Refining a helical minibinder against RNA pyrophosphohydrolase

Our target was RNA pyrophosphohydrolase from Pseudomonadota.

Target sequence: MNDKSYRKNVGLIVLNQENQLLVCRRKGQQTWQFPQGGIDTGESPRAAAHRELFEEVGIKQKDVKIIQKSSHWYHYDLPTKYQKRSESMKQFKGQTQKWFLFKALAELEINLLNEIEQEFVDHKWVSFWYPLSHIVPFKKDVYAKVLNEFLPTYIAIAND

Starting binder: SELEEALYEARENLEVFDQFESRLLRFIRRAEAAAAAGDGDARRAVRRYEKQYRSLRRDKREFEERLEQLERELADEDDDD

Every structure and binding outcome here was predicted by computer, and none was measured.

We began with N13S/L56Q. The binder's N13, on helix 1, had touched the target's S133 and hydrogen-bonded to K140, while L56, on helix 2, had rested against the target's W129. The predicted effect on affinity was severely detrimental. No reliable pose emerged. Putting a polar amide against the tryptophan ring may have been costly, though this pair alone could not settle the blame.

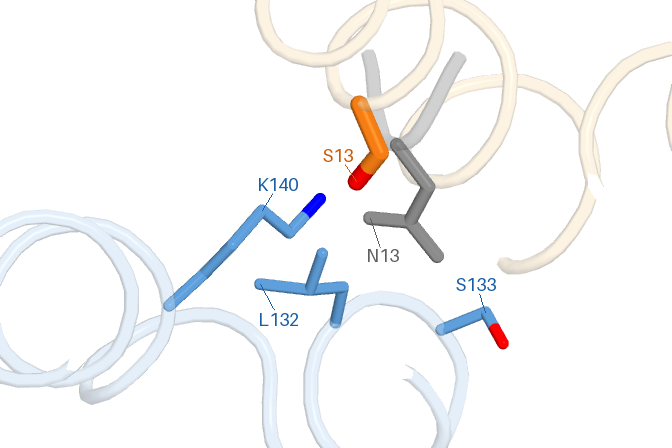
N13S near target L132, S133 and K140, overlaid on the earlier pose, with the old side chain gray, the new one orange and target residues blue. In every panel, a dashed line is a polar contact in that particular model; the description keeps to bonds found in a majority of the models.

Next came L24Q/F63E, replacing a leucine that met target W129 and a phenylalanine that met S133. This binder was predicted to hold the target about as tightly as the working design, still our starting sequence, so we set it aside. Both new residues kept those contacts, suggesting that neither position needed a hydrophobic side chain.

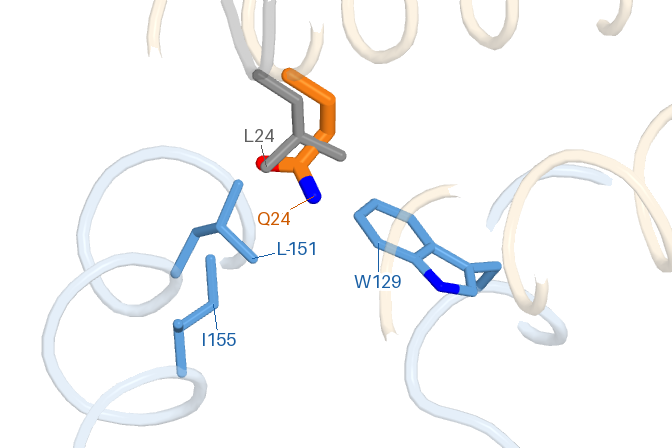
L24Q with target W129, L151 and I155.

In E9P/V16F, the old glutamate had leaned on target P137 and the valine on L132 and A144. The variant probably bound about as strongly, by prediction, and was not kept. Proline still met P137, while F16 traded L132 for K140 and retained A144. Hydrogen-bonding and ionic contacts appeared elsewhere, but to no evident advantage.

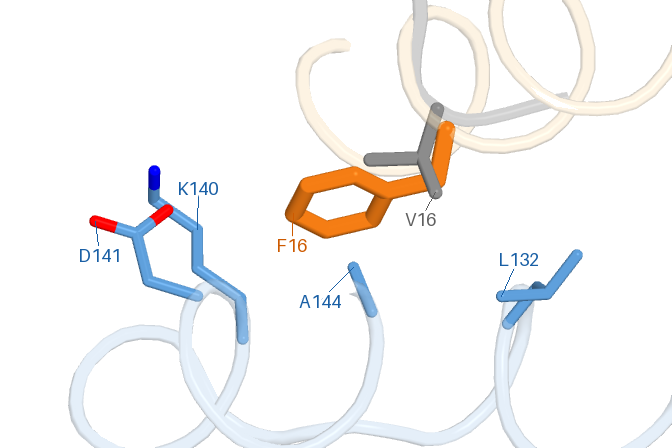
V16F with target L132, K140, D141 and A144.

F17Y/L56R altered the ring lying on target L132 and S133, along with the leucine on W129. Computed affinity turned out far lower, and the model could not place the binder with confidence. Both substitutions brought polar groups into nonpolar packing, so either could have been responsible.

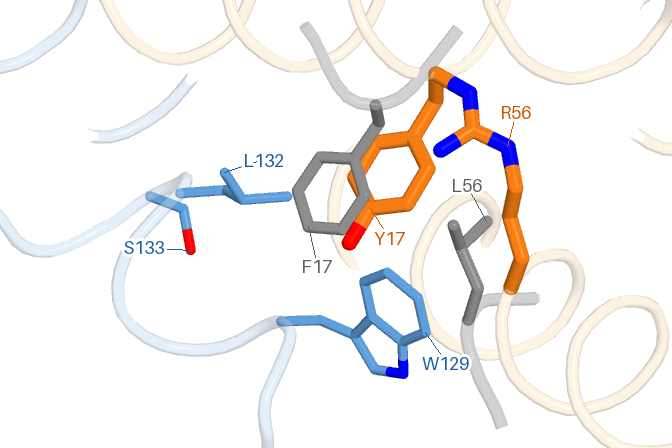
F17Y/L56R overlaid on the earlier pose, with target W129, L132 and S133.

K51Y/L56Q paired a lysine that only grazed target N159 with that same leucine on W129. It was a large predicted loss for binding, again without a dependable pose. Since K51 had contributed so little contact, suspicion fell on the recurring loss of L56.

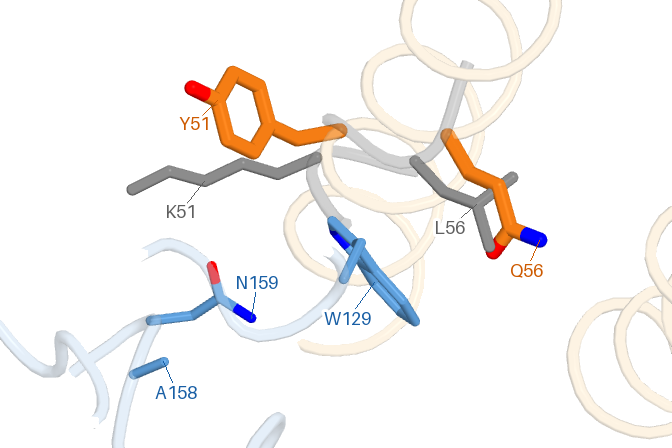
K51Y/L56Q overlaid on the earlier pose, with target W129, A158 and N159.

Then we tried E9K/Y49M, at the residues touching target P137 and I155, respectively. With the working design as the baseline, predicted affinity stayed about level, and we moved on without it. K9 found no lasting partner, and binder V16 slipped off L132. M49 still covered I155, so a flexible hydrophobic chain apparently could stand in for the ring.

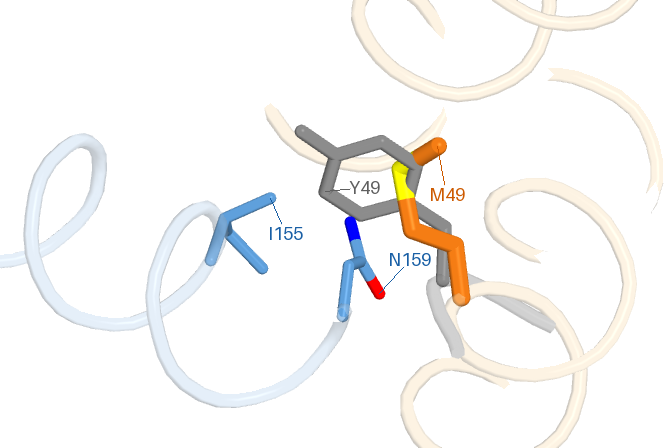
Y49M with target I155 and N159, the old binder overlaid on the new pose.

F17V/R48V replaced the ring on target L132 and S133 and an arginine that lay against N159, hydrogen-bonding to it through the binder's backbone. The expected effect on affinity was strongly detrimental, with no trustworthy pose. Valine is short and a poor helix former, so it may have cost both reach and stability.

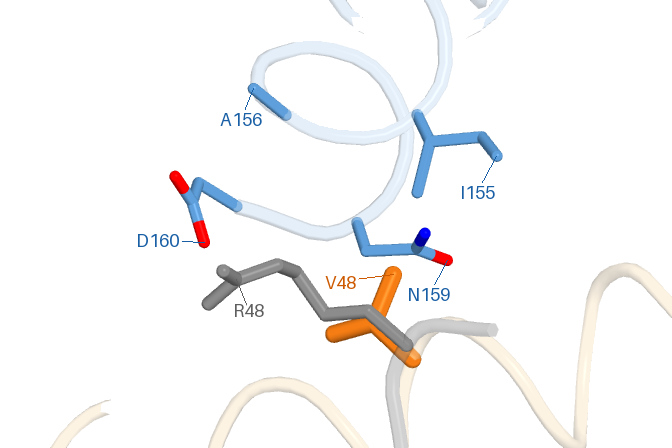
R48V overlaid on the earlier pose, with target I155, A156, N159 and D160.

R48Y/Y49A changed the neighbors that contacted target N159 and I155. This binder was predicted to grip more loosely. Y48 hydrogen-bonded to Y154 and touched I155 and A158, but left N159, while A49 made no stable contact. The new ring seemingly could not repay what the pair had given up.

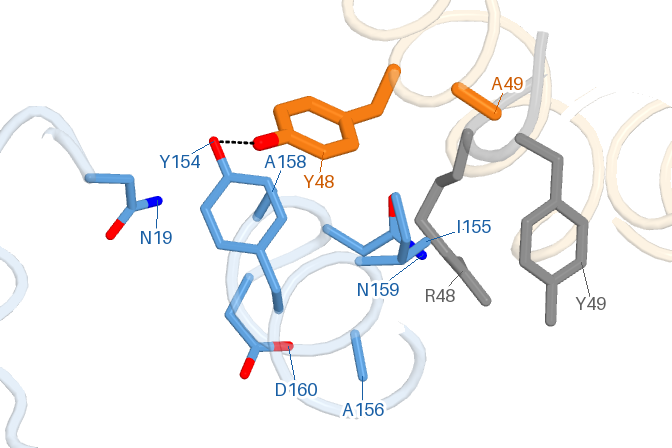
R48Y/Y49A with target N19, Y154, I155, A156, A158, N159 and D160.

V16T/F17H/L56E involved three hydrophobic residues, which between them covered target L132, A144, S133 and W129. The modelled variant probably bound far less strongly. No pose was convincing, plausibly because all three replacements were polar and would have to shed water to sit on a largely greasy surface.

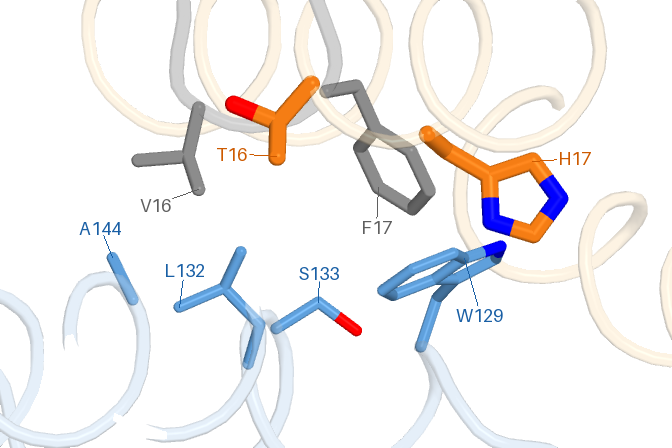
V16T and F17H with target W129, L132, S133 and A144.

With E9S/N13S we returned to the glutamate on target P137 and the asparagine on S133 and K140. Predicted affinity turned out higher, and this became the working design. S9 hydrogen-bonded to K140 through both backbone and side chain. S13 kept the asparagine's partners and added a hydrogen bond to the backbone of L132. Small hydroxyl side chains may have allowed a closer polar fit. The result also pointed to L56Q as the likelier culprit in our first variant.

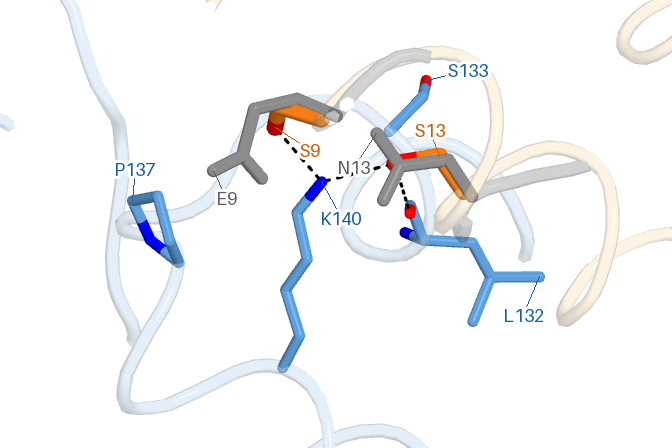
E9S/N13S with target L132, S133, P137 and K140.

F17Y/Y49F/Q52E addressed the residues on target L132 and S133, on I155, and on Y154, in that order. It was a predicted loss for binding. Y17 gained a hydrogen bond to S133, E52 gained one to Y154, and F49 reached N159 as well as I155. However, binder R48 and S55 lost their hydrogen bonds to N159 and W129, which may have offset those additions.

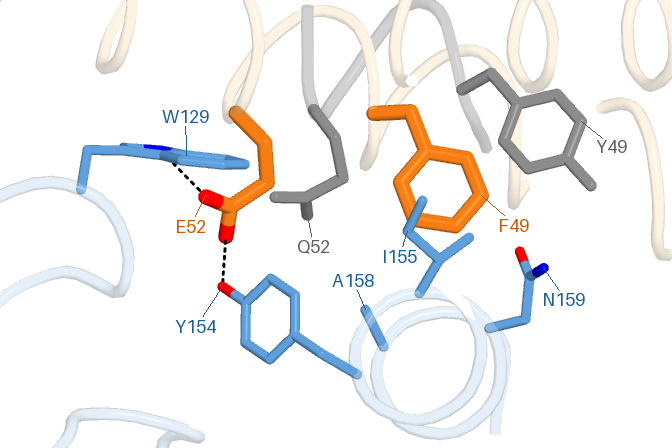
Y49F and Q52E with target W129, Y154, I155, A158 and N159.

In F20K/F63M, the first phenylalanine had nestled among target W129, L132, A144, L147, N148 and L151, while the second touched S133. Against the working design, the pair sharply lowered computed affinity and left no credible pose. Position 63 had already tolerated glutamate, so the likelier cause was a charged lysine in the hydrophobic pocket.

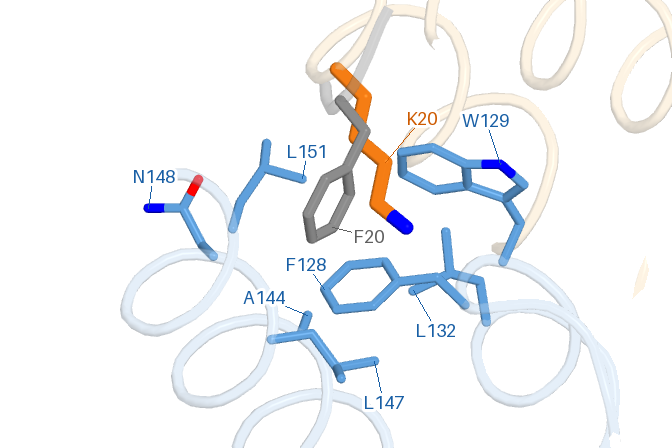
F20K overlaid on the earlier pose, with target F128, W129, L132, A144, L147, N148 and L151.

L56M/D59E/F63N ran along helix 2, where L56 and D59 had touched target W129, D59 had hydrogen-bonded to S127, and F63 had met S133. The predicted effect on affinity was beneficial, and we carried all three forward. M56 stayed on W129, E59 gave up S127 but spanned W129 and Y130, and N63 kept S133. Binder Q52 replaced S55 as a hydrogen-bond partner of W129. Methionine presumably preserved the nonpolar contact that glutamine, arginine and glutamate could not, although no single substitution could be credited.

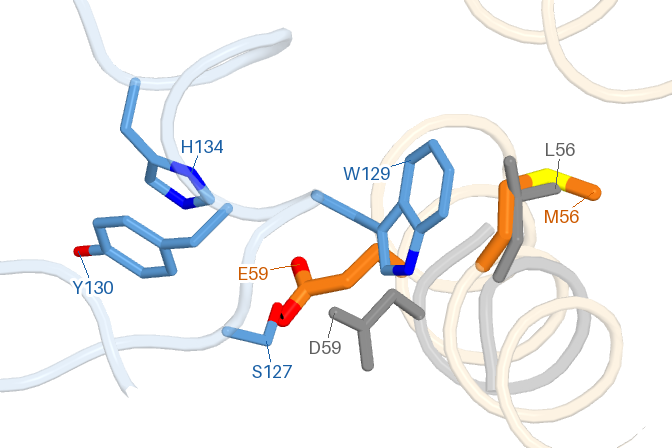
L56M and D59E with target S127, W129, Y130 and H134.

F17Y/R48W/Q52G replaced the ring on target L132 and S133, the arginine touching N159 and now salt-bridged to D160, and the glutamine linking W129 and Y154. This binder was predicted to hold on much more loosely. Y17 hydrogen-bonded to S133 and the W129 backbone, W48 moved to Y154 and A158, and G52 bonded to W129 through its backbone. But the salt bridge went, as did binder S13's bond to L132 and F20's contact with L151. Glycine may also have weakened the helix.

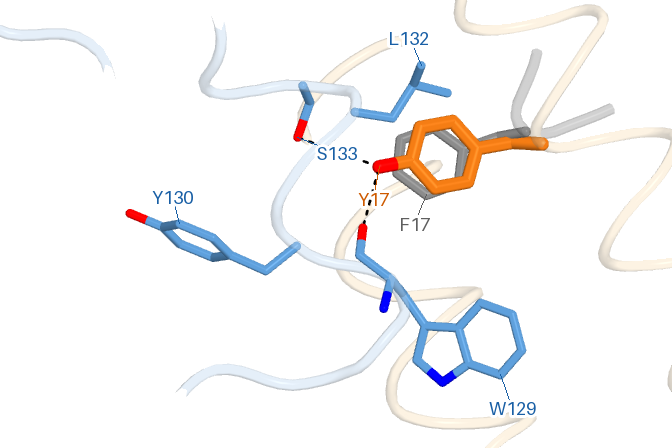
F17Y with target W129, Y130, L132 and S133.

E12K/F17R/Q52I changed a glutamate that just brushed target K140, plus the same phenylalanine and glutamine. By prediction, the variant probably bound much less strongly. K12 formed a salt bridge with D141, and I52 lay on W129 and Y154 without a hydrogen bond. R17 hydrogen-bonded to S133 and the W129 backbone but abandoned L132. Both binder serines, S9 and S13, lost a hydrogen bond, suggesting that helix 1 had been unseated.

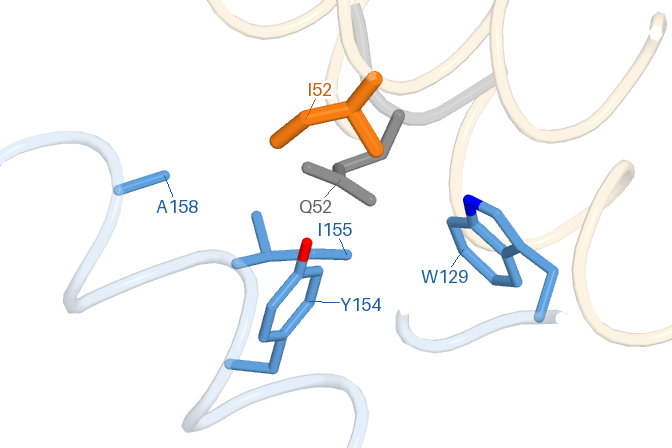
Q52I with target W129, Y154, I155 and A158.

V16I/F27W enlarged the valine on target L132 and A144 and the phenylalanine then lying on L151 and I155. Computed affinity turned out higher, and we kept both. Each retained its partners, with I16 adding K140 and W27 adding P152, while binder Q52 also reached I155. Together they probably buried more nonpolar surface.

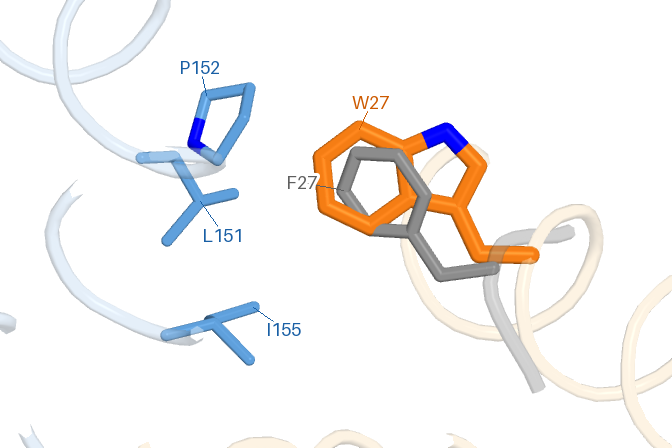
F27W with target L151, P152 and I155.

That gave the best design overall, carrying E9S/N13S/V16I/F27W/L56M/D59E/F63N. It had a confidently modelled interface and was predicted to bind far better than the start.

Final binder: SELEEALYSARESLEIFDQFESRLLRWIRRAEAAAAAGDGDARRAVRRYEKQYRSMRREKRENEERLEQLERELADEDDDD

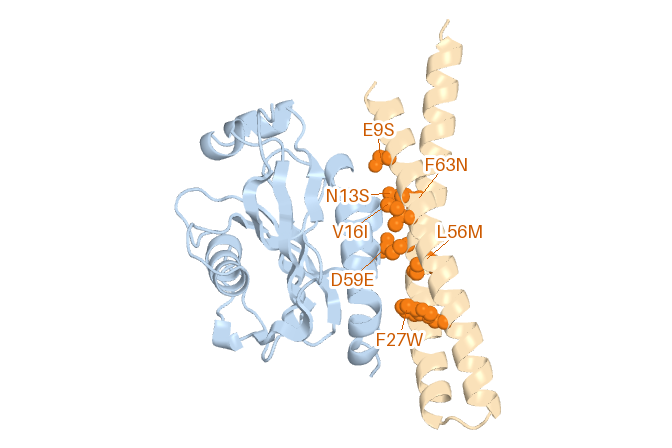
The final complex, with the target pale blue, the binder pale orange and the side chains changed from the start as orange spheres.

So what did this target want? The predictions favored a hydrophobic center, with binder F20 in the pocket around target W129, L132, L147 and L151, F17 over L132, and leucine or methionine at 56 against W129. Around that, they favored isoleucine at 16, tryptophan at 27 and a sizeable hydrophobic residue at 49, the latter two covering target I155.

At the edges, they favored serines at 9 and 13 near target K140, glutamate at 59 beside W129 and Y130, and keeping R48 and Q52. Binder R23, which hydrogen-bonded to N148, was never varied, while positions 24 and 63 accepted polar residues.

They argued against any tested replacement of F17 and against polar or charged residues at 20 and 56, although these always came with other substitutions. New hydrogen bonds did not rescue predicted binding when established contacts were lost in exchange.